A glutamate stands out at this site on a phage protein from Streptosporangiaceae, its charged side chain projecting from a strand among phenylalanines, valines and isoleucines. A helical minibinder of 72 residues was modelled against this surface, and each mutant was compared with the best design so far, called the working design. All structures and outcomes were computed, with no affinity measurements behind them.

Target sequence: MFTNFKIDQAATFRGVAFLSSSPKTAFGSTQQETTKDGTPKWTVEVIGSTVDQFGKPANEVVKIGIASHTDPGKGLTMYTPIELSQFEIGVMEKTRKNPTTGEEKIIGVQVWFRAEAVRPIAAAPPKAA

Starting binder sequence: QESSFRRLVRLLERRAERYKDSKSFRELADYVARAEGSPGGSSVSLLIFALAGAARMMSAEDFREMLRELAQ

Predicted starting complex, target first:
Amino acid sequence: MFTNFKIDQAATFRGVAFLSSSPKTAFGSTQQETTKDGTPKWTVEVIGSTVDQFGKPANEVVKIGIASHTDPGKGLTMYTPIELSQFEIGVMEKTRKNPTTGEEKIIGVQVWFRAEAVRPIAAAPPKAA
Amino acid sequence: QESSFRRLVRLLERRAERYKDSKSFRELADYVARAEGSPGGSSVSLLIFALAGAARMMSAEDFREMLRELAQ
Repeated sequence: MFTNFKIDQAATFRGVAFLSSSPKTAFGSTQQETTKDGTPKWTVEVIGSTVDQFGKPANEVVKIGIASHTDPGKGLTMYTPIELSQFEIGVMEKTRKNPTTGEEKIIGVQVWFRAEAVRPIAAAPPKAA
Repeated sequence: QESSFRRLVRLLERRAERYKDSKSFRELADYVARAEGSPGGSSVSLLIFALAGAARMMSAEDFREMLRELAQ
């Protein structure tokens, strides 16, 4: 079973900047993955920034899957401030079936991040709250 | 607007009575609430950590219900 939900970029980060975009490939393959309809998949890396209570940076790198016929990072340079459209997290359950009873148990989750697109923005001012 | 991590922290708090006898659930809920309460305190890494912990500590039914509420 899997569940998707939207992530509010502005409520989560003070800023988000582009790092890289590359074709999504399976391990050991050079072939770019596609959706069922043949839309190419890309991995976009971004850095999400905030500040702690002392004004010091707190940063994290996020890998985001985007399906697009063109490279979503085309024309972007590293550290360009960006906005993600339809930013979401997908949660897929990992289950194990008891071979004797047939009972299923959730033993973990696999998560991935998705968006529809990336676009550059001017550097946003810090959120005032 | 409220971050998804903050919403998850509240959903875990709502389940505290049901899981009051689970030391691991209480430790998870306390940890993520403390992390959320700091001025910089929302991140996707903490969201992933909290989801993974909750999945292991809650019944499948309760975890799936919590995810549905989070998706609203």

## Mutant 1: position 4

Asparagine in place of Ser4, in binder helix 1, left the score about level. Both residues lay against target Phe5, but only serine hydrogen-bonded to the backbone of target Lys6. That bond appeared dispensable here, and the starting design was retained.

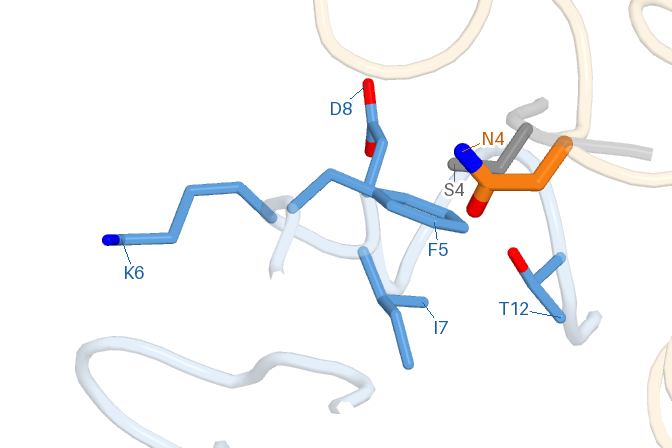
Asparagine (orange) in place of Ser4 (gray), with target residues including Phe5 and Lys6 in blue. Here and below, any dashes link polar atoms that lie close in one sampled model; the description keeps to bonds found in a majority of the models.

## Mutant 2: positions 2 and 64

Leucine in place of Glu2, with lysine in place of Arg64, was far inferior by the score. No reliable complex was predicted. Glu2, in the binder's opening loop, had only grazed target Ala11, whereas Arg64 in helix 4 had touched target Met1 and formed a salt bridge with Glu93. Lysine keeps the charge but lacks arginine's broad guanidinium group, a possible cause, although neither substitution was tested alone.

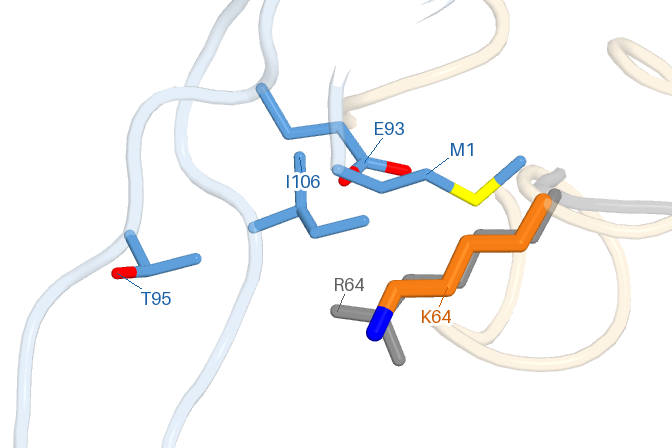
Lysine in place of Arg64, near target Met1 and Glu93.

## Mutant 3: positions 48 and 67

Methionine in place of Ile48 and isoleucine in place of Leu67 were together predicted to diminish binding sharply. The binder's placement became uncertain. Ile48 in helix 3 had covered target Val111 and Phe113, while Leu67 in helix 4 had met target Thr3 and Val91. Both replacements were hydrophobic, suggesting that shape mattered at one or both positions.

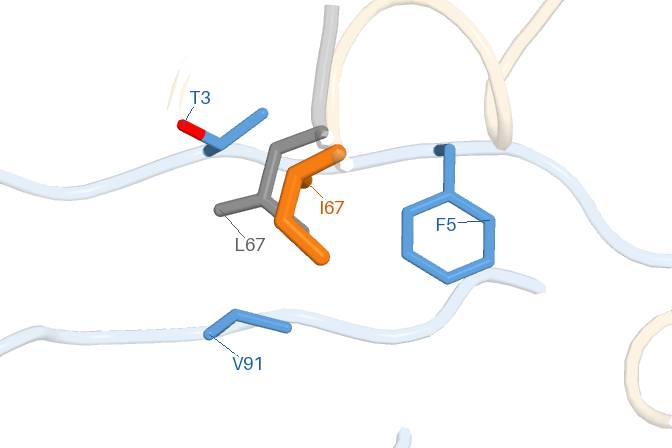
Isoleucine in place of Leu67, near target Thr3, Phe5 and Val91.

## Mutant 4: positions 39, 60 and 67

Phenylalanine in place of Pro39, methionine in place of Ala60 and histidine in place of Leu67 gave a far inferior score. No dependable arrangement emerged. Binder loop residue Pro39 had rested on target Gln53, and Ala60 in helix 4 on target Ile106. Added bulk at either, or a polar ring beside target Val91, could have been responsible.

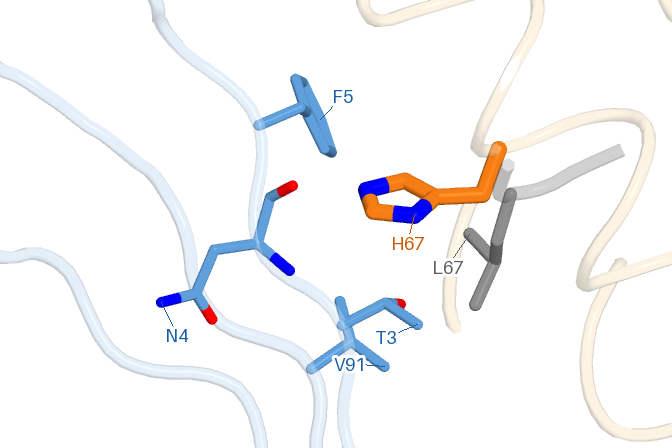
Histidine in place of Leu67, near target Thr3 and Val91.

## Mutant 5: positions 44 and 52

Glycine in place of both Val44 and Ala52 was predicted to diminish binding greatly. The complex could not be modelled with confidence. Val44 had nestled against target Phe13 and Phe113, its backbone hydrogen-bonded to target Glu60; Ala52 had skimmed target Val109. The glycines removed nonpolar surface and may also have loosened binder helix 3, which held both.

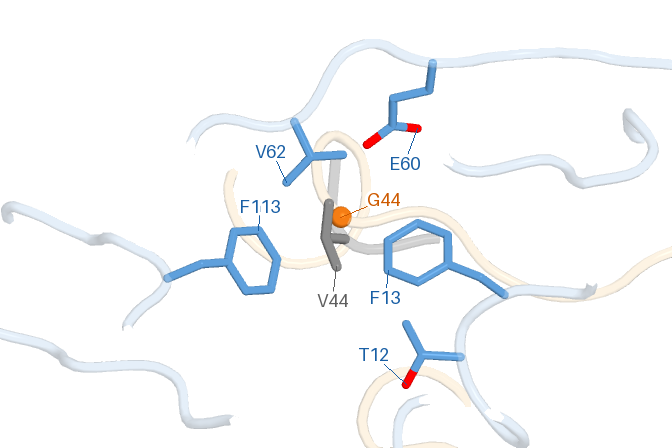
Glycine in place of Val44, near target Phe13, Glu60 and Phe113.

## Mutant 6: positions 43, 52 and 67

Alanine in place of Ser43, asparagine in place of Ala52 and glutamate in place of Leu67 were inferior by the score. In binder helix 3, position 43 still brushed target Glu60, and Asn52 gained packing and a backbone hydrogen bond at target Val109. Binder Glu67, however, lost target Val91 and lay near the like charge of Glu93, which plausibly outweighed that gain.

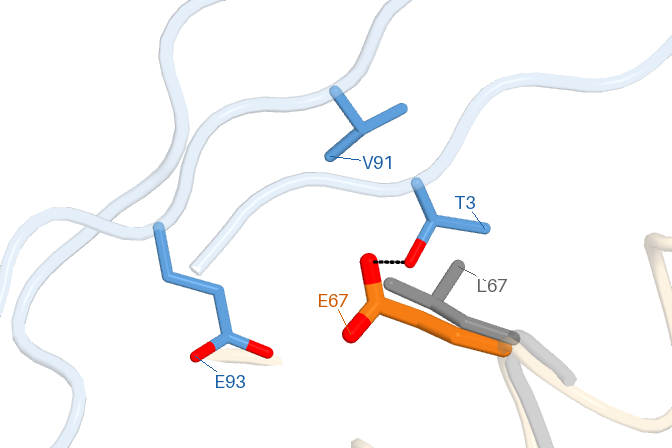
Glutamate in place of Leu67, near target Thr3, Val91 and Glu93.

## Mutant 7: position 38

Valine in place of Ser38 was predicted to diminish binding. This binder loop serine had made no persistent contact, and valine only grazed target Val51 and Gln53. These contacts did not explain the decline.

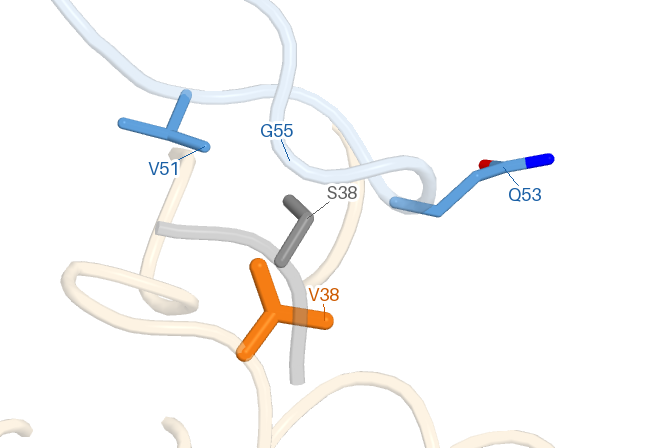
Valine in place of Ser38, near target Val51 and Gln53.

## Mutant 8: positions 55 and 63

With valine in place of Ala55 and glutamine in place of Phe63, the binder was far inferior by the score. Its position on the target was unresolved. Phe63 in helix 4 had covered target Ile106 and Val109, which Ala55 in helix 3 had lightly touched. A polar amide would suit that greasy patch poorly, and valine may have crowded it.

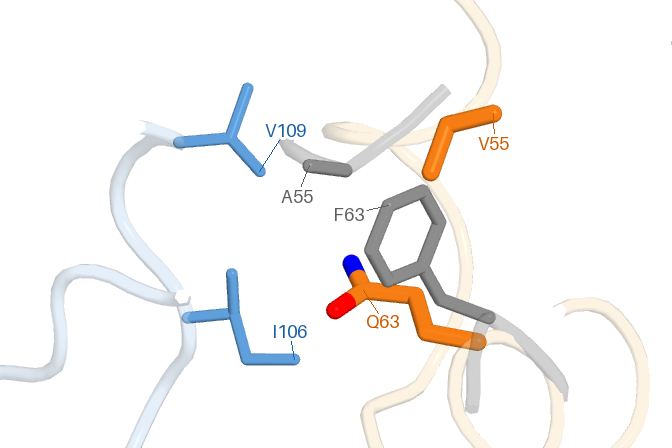
Valine in place of Ala55 and glutamine in place of Phe63, overlaid on the earlier pose beside target Ile106 and Val109.

## Mutant 9: position 55

Arginine in place of Ala55 was predicted to diminish binding severely. This substitution alone left no credible complex. Alanine's slight contact with target Ile106 and Val109 had probably marked a tight, nonpolar space, ill suited to a long, charged side chain.

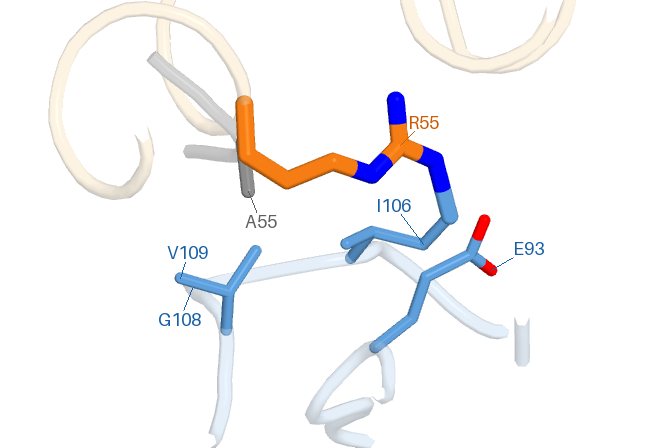
Arginine in place of Ala55, near target Ile106 and Val109.

## Mutant 10: positions 9, 39 and 70

Alanine in place of Val9, asparagine in place of Pro39 and methionine in place of Leu70 scored on a par with the working design. Position 9 in binder helix 1 made no lasting contact either way. Asn39 traded proline's packing on target Gln53 for glancing contacts with Arg14, Val51, Asp52 and Gln53. Met70 in helix 4 kept leucine's contact with target Phe5, and binder Gln1 reached target Asp8. None of the substitutions was carried forward.

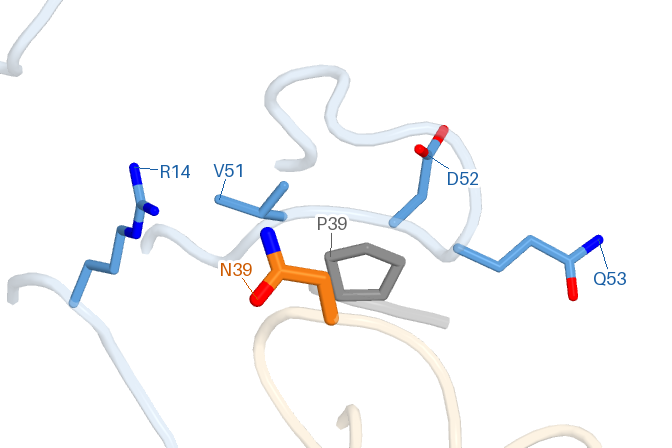
Asparagine in place of Pro39, near target Arg14, Val51, Asp52 and Gln53.

## Mutant 11: positions 4, 41 and 48

Asparagine in place of Ser4, proline in place of Gly41 and valine in place of Ile48 were superior by the score. All three entered the working design. This time binder Asn4 kept both target Phe5 and the bond to the Lys6 backbone. The smaller Val48 held target Val111 but lost Phe113, while binder Ala71 gained target Phe5. Pro41 made no steady contact but may have stiffened its loop. Asparagine alone had been neutral, so the gain probably involved the other substitutions.

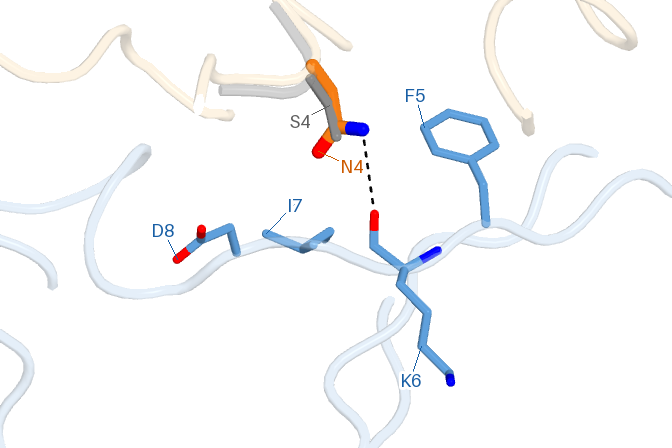
Asparagine in place of Ser4, near target Phe5, Lys6 and Ile7.

## Mutant 12: positions 38, 56 and 63

Phenylalanine in place of Ser38, glutamate in place of Arg56 and glutamine in place of Phe63 were predicted to diminish binding drastically. No trustworthy pose resulted. In the working design, Ser38 now hydrogen-bonded to the backbone of target Gln53, and Arg56 in helix 3 leaned on target Ile107. Removing the binder's ring from target Ile106 and Val109 again accompanied a steep decline, but the lost hydroxyl or reversed charge could have contributed.

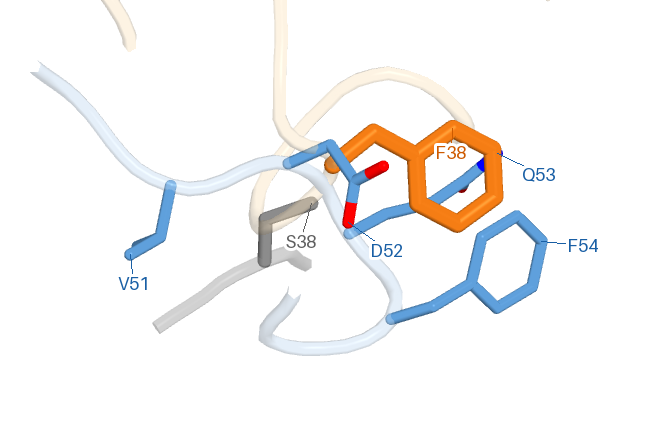
Phenylalanine in place of Ser38, overlaid on the earlier pose near target Asp52, Gln53 and Phe54.

## Mutant 13: positions 4 and 44

Phenylalanine in place of Asn4, together with arginine in place of Val44, was far inferior by the score. The prediction gave no convincing complex. Phenylalanine could not replace the binder's side-chain hydrogen bond to the target Lys6 backbone, and arginine put a charge where valine had met target Phe13 and Phe113. Burying that charge seemed the likelier problem, since mutant 1 had tolerated losing the bond.

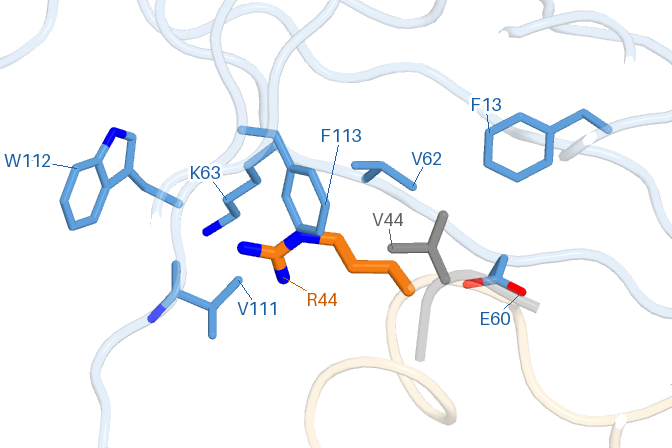
Arginine in place of Val44, overlaid on the earlier pose near target Phe13, Glu60, Val62 and Phe113.

## Mutant 14: position 44

Leucine in place of Val44 was predicted to boost binding, and joined the working design. It kept target Phe13 and Phe113, extended to Ile7, Thr12 and Val62, and made a backbone hydrogen bond to Glu60. The longer hydrophobic side chain apparently filled this pocket better, enough to offset the lost contacts of binder Leu47 with target Ile89 and binder Leu67 with target Val91.

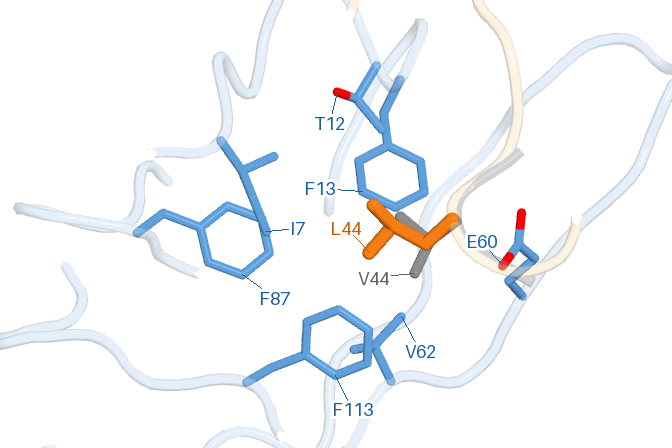
Leucine in place of Val44, among target Ile7, Thr12, Phe13, Val62 and Phe113.

## Mutant 15: positions 2, 34 and 60

Tryptophan in place of Glu2, leucine in place of Arg34 and tyrosine in place of Ala60 produced a far inferior score. Position 2 still grazed target Ala11, and position 34 in helix 2 lost its faint contact with target Gln53. Tyr60 added target Thr95 to Ile106. Binder Ser42 gained a hydrogen bond to target Glu60, but Ser45 lost its backbone bond there, and binder Arg64 lost a salt bridge with target Glu104. The bulky tyrosine may have shifted the interface.

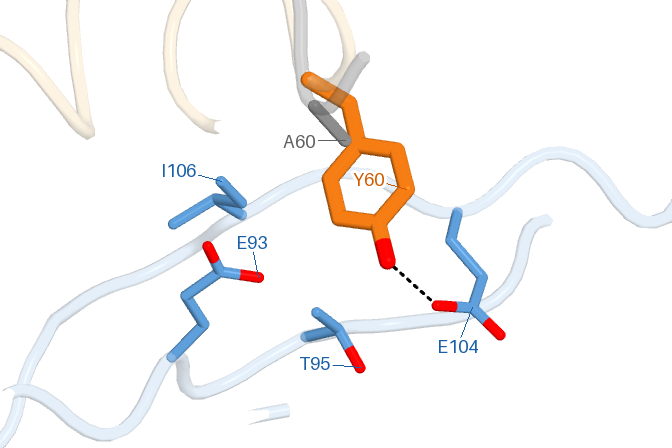
Tyrosine in place of Ala60, near target Thr95, Glu104 and Ile106.

## Mutant 16: positions 48 and 60

Alanine in place of Val48 and leucine in place of Ala60 were predicted to diminish binding. Ala48 still met target Val111, with less surface to offer, and binder Leu47 regained target Ile89. Leu60 touched target Glu104 as well as Ile106, and binder Arg64 again lost its bridge to Glu104. Bulk at binder position 60 may have obstructed that pairing.

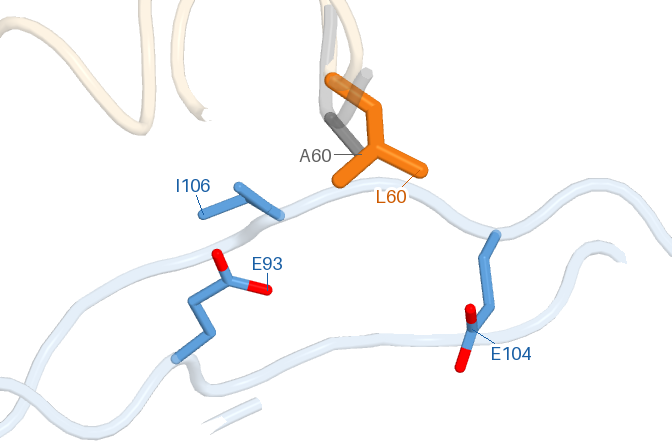
Leucine in place of Ala60, near target Glu93, Glu104 and Ile106.

## Mutant 17: positions 42 and 70

Glycine in place of Ser42, with methionine in place of Leu70, was superior by the score, and both were kept. Binder loop position 42 shifted its light contact from target Ala11 and Thr12 to Glu60, and neighbouring Ser43 gained a backbone hydrogen bond to that glutamate. Met70 lay on target Phe5 as leucine had. Glycine's flexibility may have let the start of helix 3 settle, although its effect was not isolated.

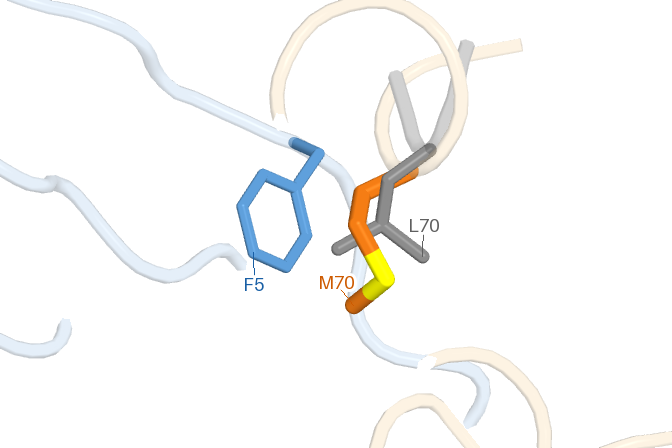
Methionine in place of Leu70, beside target Phe5.

## What the predictions favor

Mutant 17 was the best design, far superior to the start by the score and with a confidently modelled interface. It carried the substitutions Asn4, Pro41, Gly42, Leu44, Val48 and Met70.

Final binder sequence: QESNFRRLVRLLERRAERYKDSKSFRELADYVARAEGSPGPGSLSLLVFALAGAARMMSAEDFREMLREMAQ

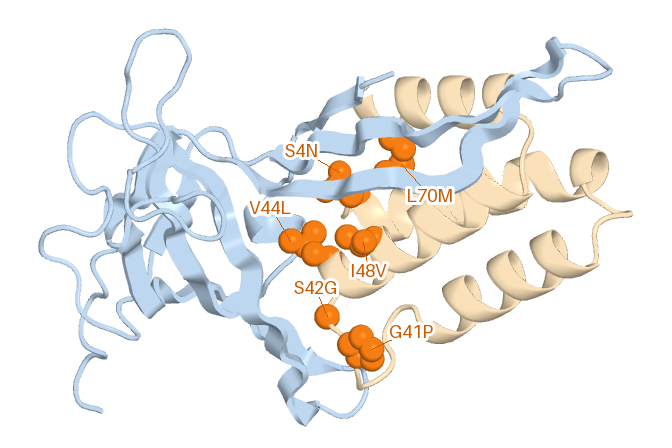
The whole final complex, with the target pale blue, the binder pale orange and side chains that differ from the start as orange spheres.

The predictions favored leucine at binder position 44, filling the target pocket around Phe13, Val62 and Phe113; this was the only gain traced to a single substitution. Beside it, target Glu60 accepted backbone hydrogen bonds from binder residues 43 to 45 and another from the Ser45 side chain.

The other favored binder residues were largely hydrophobic: Leu47 on target Ile89, Val48 on target Val111 and Phe113, Phe63 on target Ile106 and Val109, and Leu67 on target Thr3 and Val91. Target Phe5 accommodated leucine or methionine at position 70 and serine or asparagine at position 4. Binder Arg64 supplied positive charge to target Glu93 and Glu104.

The predictions disfavored arginine at binder position 55 and valine at 38, each tested alone. Less certainly, because the evidence came from combined substitutions, they argued against bulk at 60, glycine or arginine at 44, and polar or acidic side chains at 63 and 67.